# Antibody Fv variants against a Pseudomonas DUF4440 domain-containing protein

This site on a DUF4440 domain-containing protein from Pseudomonas mixes two kinds of chemistry. Hydrophobic side chains lie among acidic and basic ones, so a binder has to cover nonpolar surface without leaving charges buried and unpaired. All structures and binding effects described here come from computation, and none has been measured.

Target sequence: MKISKACLEPVIHALEASLLERKTRLDRDMLTRLLAQDFVEFGAEGIAWNRSQTIDALLVQDFVQRQITDFQIRILSEKVVLATYRCTVDSPSGTRDSLRSSIWRRLGVDWQMAFHQGTTRAAEI

Starting Fv: VH: QVQLVQSGAEVKKPGASVKVSCKAFGYTSNVYAIHWVRQAPGQGLEWVGWIIRVDGDTNYAQKFQGRVTMTRDTSISTAYMELSRLRSDDTAVYYCARRKLGSPKIDIWGQGTMVTVSS VL: DIQMTQSPSSVSASVGDRVTIACRASESIDYNLNWYQQRPGKAPQLLIYAASSLHSGVPSRFSGSGSGTDFTLTINSLQPEDFATYYCQQLQSEPLTFGGGTKLEIK

Here is the predicted structure of the unmutated complex.
């Protein structure tokens, strides 16, 4: 049986959105459960982070509201999903824009992010 | 509306096996697990295990390992729990319950199936 | 295995009363706790998930609090339909385990 994209997309979308919430980004145990043990992130500035480095950074970061648009998934296998989306950050100094990709892996009844990469979009005229 | 409907009550002798079914209605997603939870008369709730609809992965509580088998038939949206080598202390109501993968909510429960093991 | 201890095992109360039910985990479960209501002869129904979040359709007189090892379910202004048995359940690790239940009876 093939996994349904229409049913899975809202689930993965909610997980991505939860990682952008203040309560999650301040909670080490939540972050540890949402990120795979072998998690890697390539930051928009070209720096690589592992799970512990990412969590430590998030716990000390000032919270900034982010929004997800154009969210889509591609099911790579029954246990592996690629998510792609646009992420915008609104602040008093302006709006910043990036394209994001994540690999989610299923572990039992849970999904964990195994990989994340952001690419900052060039400023528009 | 999503509903789980379980098979009817069973009366078994010690040493026999029982197979309880749990059919999902009004829901076409395959992104969920079915948990099995039992409740002996006048007692609390005890987790037996889960099965994942899409691929049939299972996880059983150690207490039931070796005696329980969970399966599913995706063509009729039905999960099964089979418990073998029954004992009188297996007498309980057996519930199935749905959890969407990635959610903390175990939010849809079947009506329960009474299994009576008379010694 | 994580053991869940509920107290009291039963409580008698009147319509309109405020009732508090406690649940303690044998080790930290962070916020990974659900509360269920079970009426006689019926399946459990989810009330609270993630320690404090109300499930859809649950009246606001129900509230949950706590994290780590100590959790509380509070029912404000009891209604006749609230006389039931209540269970906590941890979802931190498998096997999933339930508290022993708290039977709420009419006084």

Binder residues are marked VH or VL. Numbering is sequential along each chain and follows no antibody scheme.

## VL Asn32 to Asp

This mutation is predicted to make the binder inferior to the starting design. Asn32, in CDR-L1, only grazes target Arg33. An acid might seem a natural partner for that arginine, but the variant cannot be placed reliably on the target, so contacts do not explain the loss. Asn32 stays.

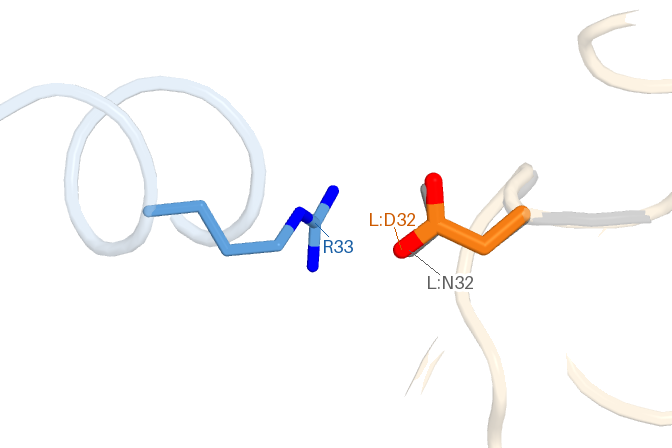
VL Asn32 to Asp near target Arg33, with the old side chain in gray, the new one in orange and the target in blue. The close-ups each come from a single predicted structure, whose polar contacts are dashed; the discussion ignores those that don't recur across predictions.

## VH Val54 to Tyr and VL Gln92 to Lys

Modelling estimates that this pair boosts binding. In CDR-H2, Val54 rests against target Ile3. Tyrosine keeps that contact, reaches target Arg106 and hydrogen-bonds to the backbone of target Glu78. In CDR-L3, Lys92 gives up the glutamine's faint contact with target Arg33. The larger, hydroxyl-bearing ring is a plausible source of the gain, though neither mutation is tested alone. Both are carried forward.

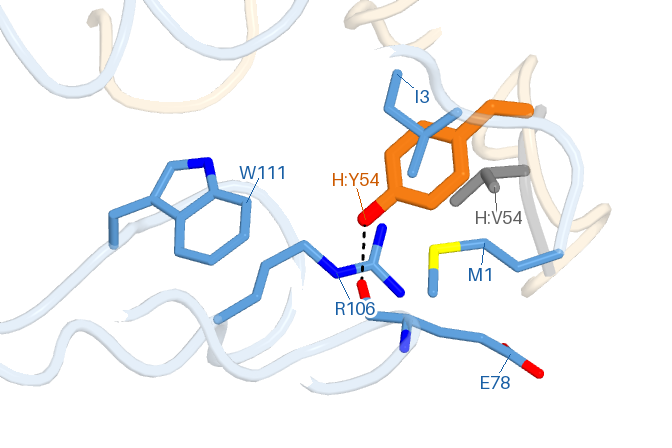
VH Val54 to Tyr, with target Ile3, Glu78 and Arg106.

## VH Asp57 to Tyr and VL Ala50 to Glu

With this variant, binding is expected to fall sharply relative to the best design so far. VH Asp57 forms salt bridges with target Lys79 and Arg106, which a neutral tyrosine cannot replace. VL Ala50 has no lasting contact with the target. The lost charge pairing may be responsible, but the variant yields no dependable structure, and both mutations are dropped.

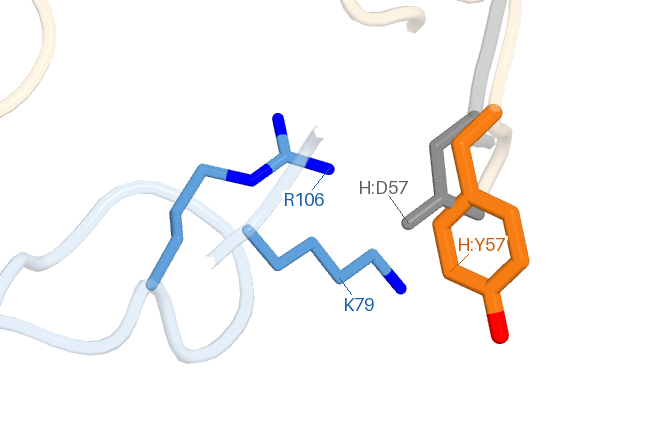
VH Asp57 to Tyr, with target Lys79 and Arg106.

## VL Asp30 to Ser

The prediction flags this variant as probably tighter than the best design so far. Asp30 in CDR-L1 lies against target Asp29, bringing like charges together. Serine keeps the contact without the charge, which presumably relieves repulsion. VL Leu91 also gains a backbone hydrogen bond to target Arg33. Ser30 is kept.

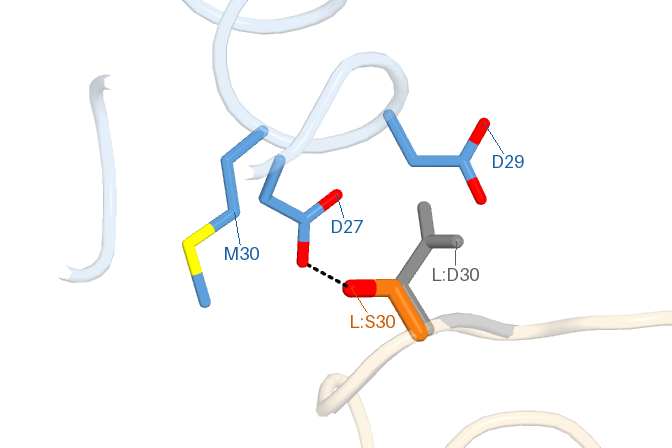
VL Asp30 to Ser, with target Asp27, Asp29 and Met30.

## VH Asn30 to His and VL Tyr31 to Lys

Placed in the best design so far, these mutations leave predicted binding about where it was. VH Asn30 contacts target Met1, while histidine extends to Ile3, Ser4 and Cys7 and hydrogen-bonds to the Ser4 backbone. VL Lys31, however, loses the tyrosine's contact with target Met30. A gain and a loss may cancel here. Neither mutation is kept.

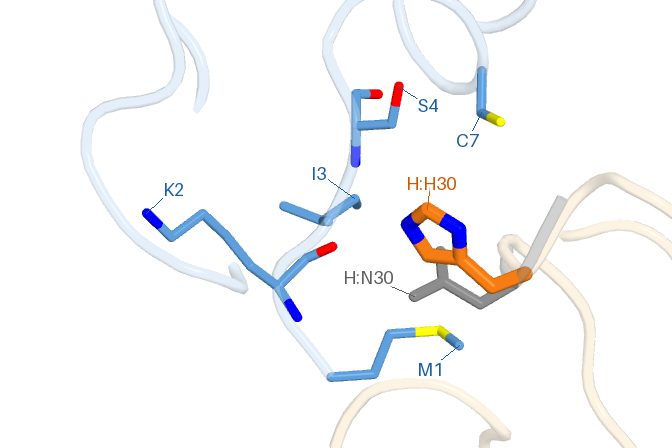
VH Asn30 to His, with target Met1, Ile3, Ser4 and Cys7.

## VH Asn30 to Trp and VH Gly102 to Phe

The computed binding call for this pair is a large loss. VH Asn30 sits against target Met1, and Gly102 in CDR-H3 makes a backbone-to-backbone hydrogen bond with target Val109. Such a close approach may leave little room for a ring, but with no reliable bound structure, either bulky residue could be at fault. Both are discarded.

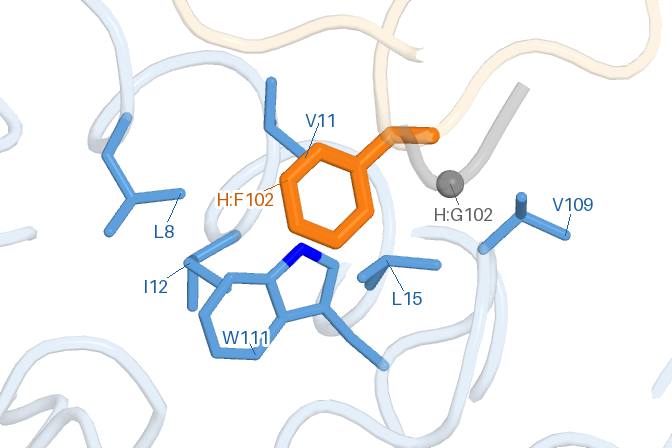
VH Gly102 to Phe, with target Leu8, Val11, Val109 and Trp111.

## VH Lys100 to Glu and VL Leu91 to Asp

In terms of predicted binding, this variant is superior to the best design so far. Neither lysine nor glutamate at VH 100 holds a steady contact, and VL Asp91 retains the leucine's backbone hydrogen bond to target Arg33. VH Gly102 loses its bond to target Val109. These contacts do not explain the gain, although added negative charge may suit the nearby Arg33. Both mutations are carried forward.

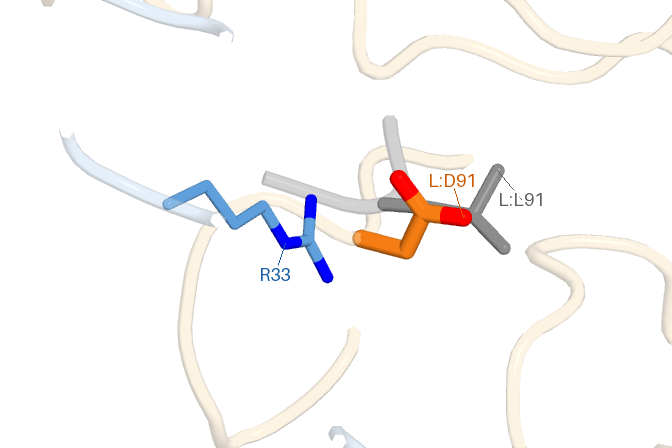
VL Leu91 to Asp, with target Arg33.

## VH Leu101 to Val

Modelling estimates that this mutation greatly diminishes binding. Leu101 in CDR-H3 leans on target Val109, which the shorter valine apparently cannot reach. The binder shifts on the target: VH Val31 leaves target Cys7 and Leu8, and VH Tyr54 trades its hydrogen bond to target Glu78 for one to Trp111. The leucine may therefore help set the orientation of the Fv, and it stays.

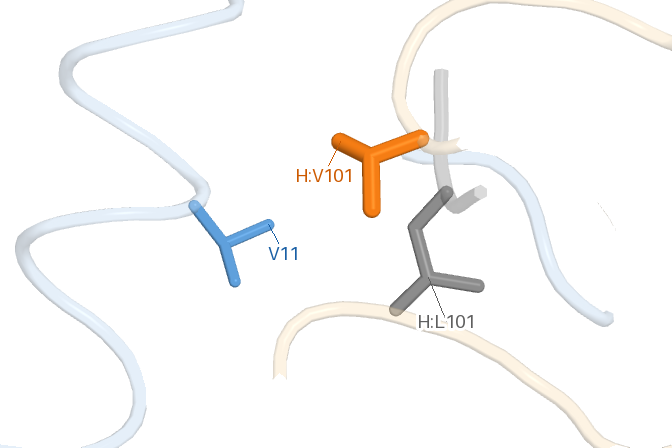
VH Leu101 to Val, with target Val11.

## VH Val31 to Trp

Once tryptophan is introduced, binding is expected to drop far below that of the best design so far. Val31 in CDR-H1 nestles among target Ile3, Cys7 and Leu8. Tryptophan is also hydrophobic but is probably too large for this spot, and the variant has no trustworthy placement. Val31 stays.

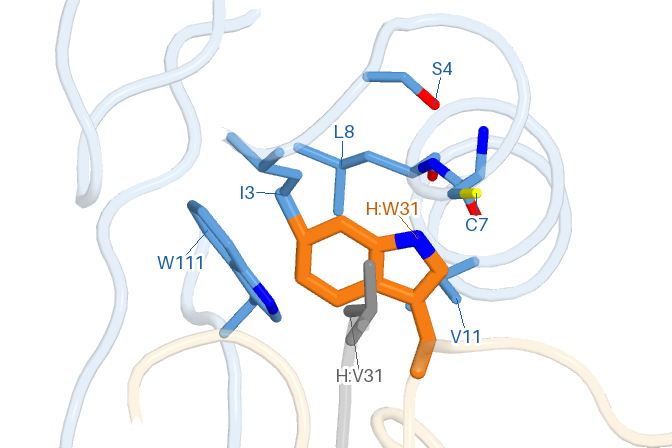
VH Val31 to Trp, with target Ile3, Cys7 and Leu8.

## VH Asn30 to Trp and VL Lys92 to Asp

The prediction flags this pair as probably much looser than the best design so far. At this stage VH Asn30 hydrogen-bonds to the backbone of target Lys2, and VL Lys92 has no stable partner. How the variant would sit is uncertain. Both variants with VH Trp30 fare badly, which casts suspicion on its bulk without isolating it. Neither mutation is kept.

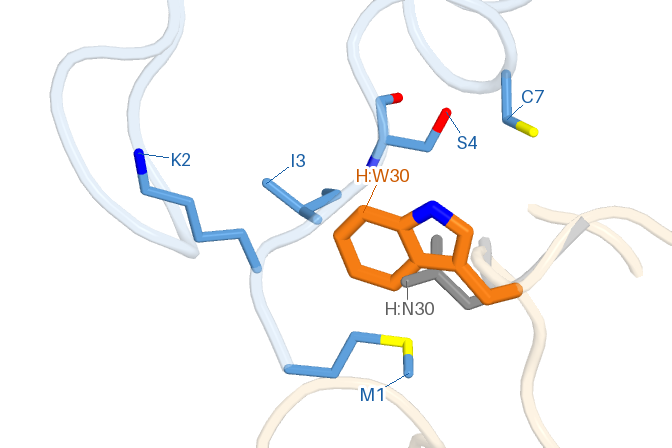
VH Asn30 to Trp, with target Met1, Lys2 and Ser4.

## VH Asp57 to Glu and VL Asn32 to Thr

Placed in the best design so far, these mutations shift predicted binding favorably. VH Glu57 keeps the salt bridges to target Lys79 and Arg106 on a longer side chain. VL Thr32 only brushes target Arg33, to which the asparagine has by now formed a hydrogen bond.

CDR-H3 contacts also change. VH Glu100 meets target Val11, VH Gly102 regains its bond to target Val109, and VH Arg99 loses its salt bridge to target Asp110. The gain may reflect this resettling and cannot be assigned to one mutation. Both are carried forward.

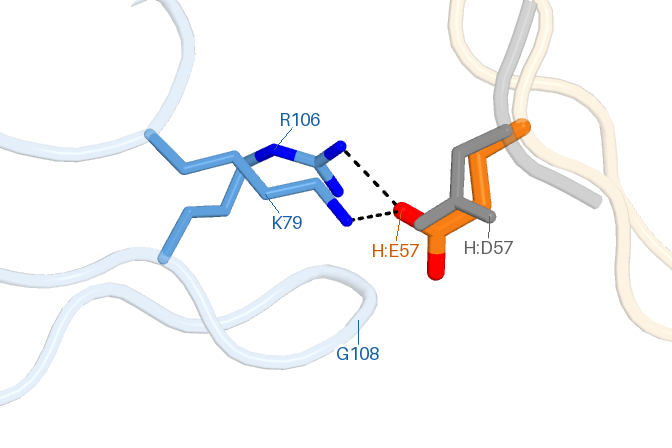
VH Asp57 to Glu, with target Lys79, Arg106 and Gly108.

## VH Tyr54 to Arg and VH Arg99 to Gly

The computed binding call here is a large loss. VH Tyr54 lies against target Ile3, Glu78 and Arg106, hydrogen-bonding to the latter two. VH Arg99 covers target Val109, despite being close to the like charge of target Arg33. The variant gives no reliable structure, but Arg54 would plausibly repel Arg106, and glycine has no side chain to cover Val109. Both mutations are dropped.

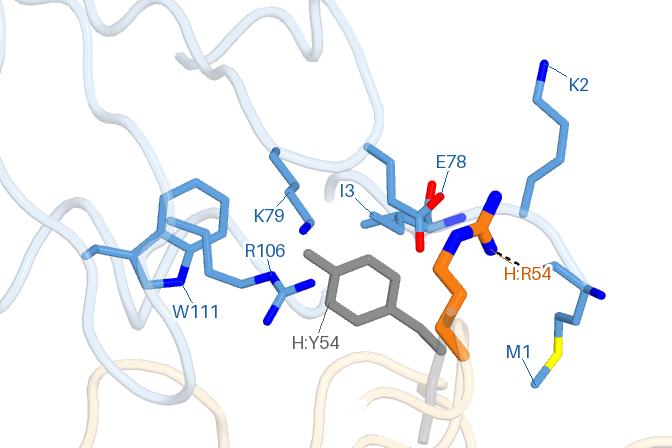
VH Tyr54 to Arg, with target Ile3, Glu78, Lys79 and Arg106.

## VH Arg99 to Leu

This mutation is predicted to make the binder far inferior to the best design so far. Leucine removes the like charge near target Arg33 but loses contact with target Val109. The VH Gly102 hydrogen bond also disappears, as do the contacts of VH Glu100 with target Val11 and VL Tyr31 with target Met30. Arginine's reach seems to outweigh any charge penalty, and Arg99 stays.

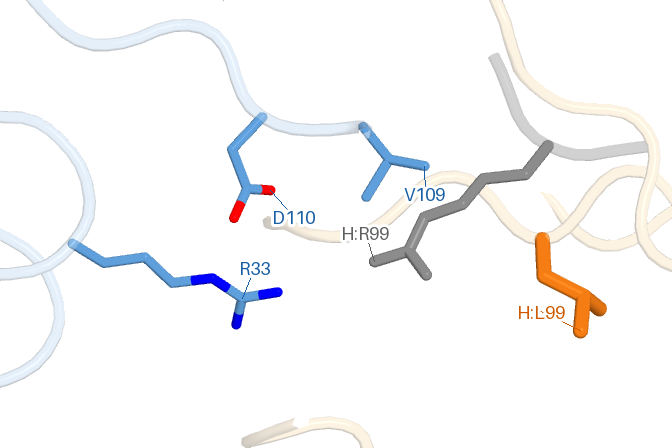
VH Arg99 to Leu, with target Arg33, Val109 and Asp110.

## VH Ser29 to Tyr and VH Asn30 to Leu

Modelling estimates that this pair strongly weakens binding. VH Tyr29 contacts target Cys7, as the serine does. VH Asn30 skims target Met1 through Ser4 as well as Cys7, whereas leucine skims only Cys7. These modest changes do not account well for so large a loss. Neither mutation is kept.

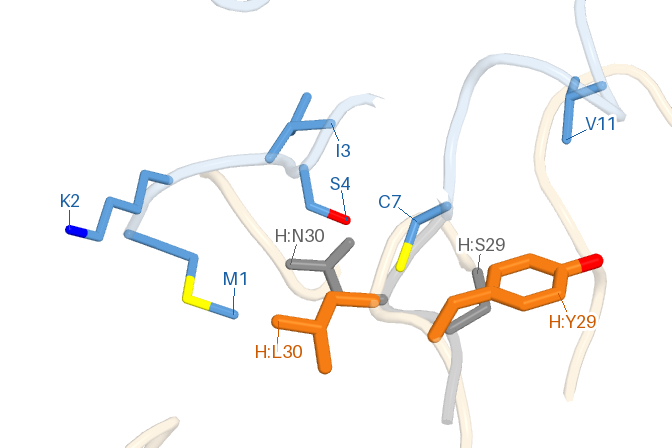
VH Ser29 to Tyr and VH Asn30 to Leu, with target Met1 through Ser4 and Cys7.

## VH Tyr54 to Phe and VH Glu57 to Met

With this variant, binding is expected to decrease steeply relative to the best design so far. VH Phe54 preserves the ring's contacts but, lacking the hydroxyl, loses the hydrogen bonds to target Glu78 and Arg106. VH Met57 replaces the salt bridges to target Lys79 and Arg106 with glancing contacts. Side-chain sizes change little, which suggests that the polar groups matter, though their shares cannot be separated. Both mutations are dropped.

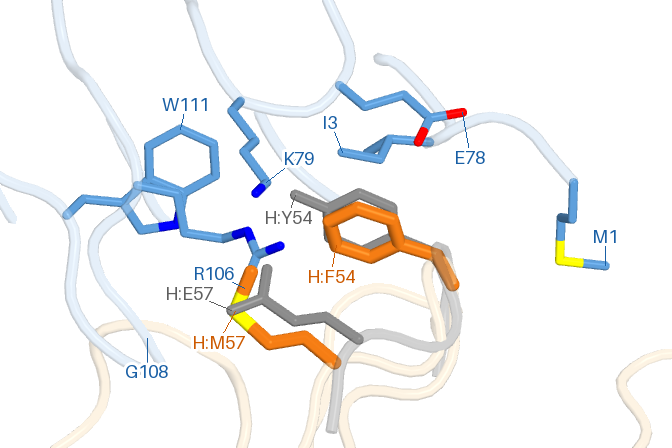
VH Tyr54 to Phe and VH Glu57 to Met, with target Glu78, Lys79 and Arg106.

## The best design and what the target favors

The best design overall carries VH Tyr54, Glu57 and Glu100 with VL Ser30, Thr32, Asp91 and Lys92. It is predicted to bind far better than the start, and its interface is modelled with confidence.

Final Fv: VH: QVQLVQSGAEVKKPGASVKVSCKAFGYTSNVYAIHWVRQAPGQGLEWVGWIIRYDGETNYAQKFQGRVTMTRDTSISTAYMELSRLRSDDTAVYYCARRELGSPKIDIWGQGTMVTVSS VL: DIQMTQSPSSVSASVGDRVTIACRASESISYTLNWYQQRPGKAPQLLIYAASSLHSGVPSRFSGSGSGTDFTLTINSLQPEDFATYYCQQDKSEPLTFGGGTKLEIK

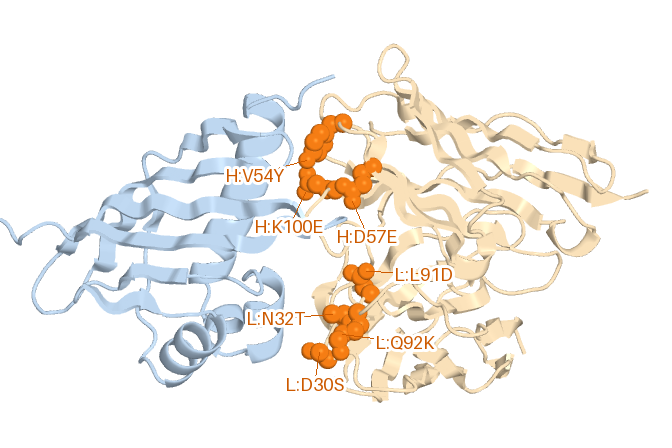
The whole final complex, with the target in pale blue, the binder in pale orange and side chains that differ from the start as orange spheres.

On the nonpolar surfaces, the predictions favor side chains of closely matched size. A compact VH Val31 fits target Ile3, Cys7 and Leu8. The longer VH Arg99 and Leu101 cover target Val109, while VH Gly102 bonds to its backbone.

Around target Glu78, Lys79 and Arg106, they favor a hydrogen-bonding aromatic at VH 54 and an acid at VH 57, although this evidence comes from paired mutations. A small, neutral, polar residue at VL 30 suits target Asp29. In the final model, VL Tyr31 covers target Met30, and VL Asp91 forms a salt bridge with target Arg33.

The predictions argue against an acid at VL 30 or 32, shorter side chains at VH 99 or 101, and stripping the polar groups from VH 54 and 57. They also disfavor a large aromatic at VH 31, and possibly at VH 30 and 102.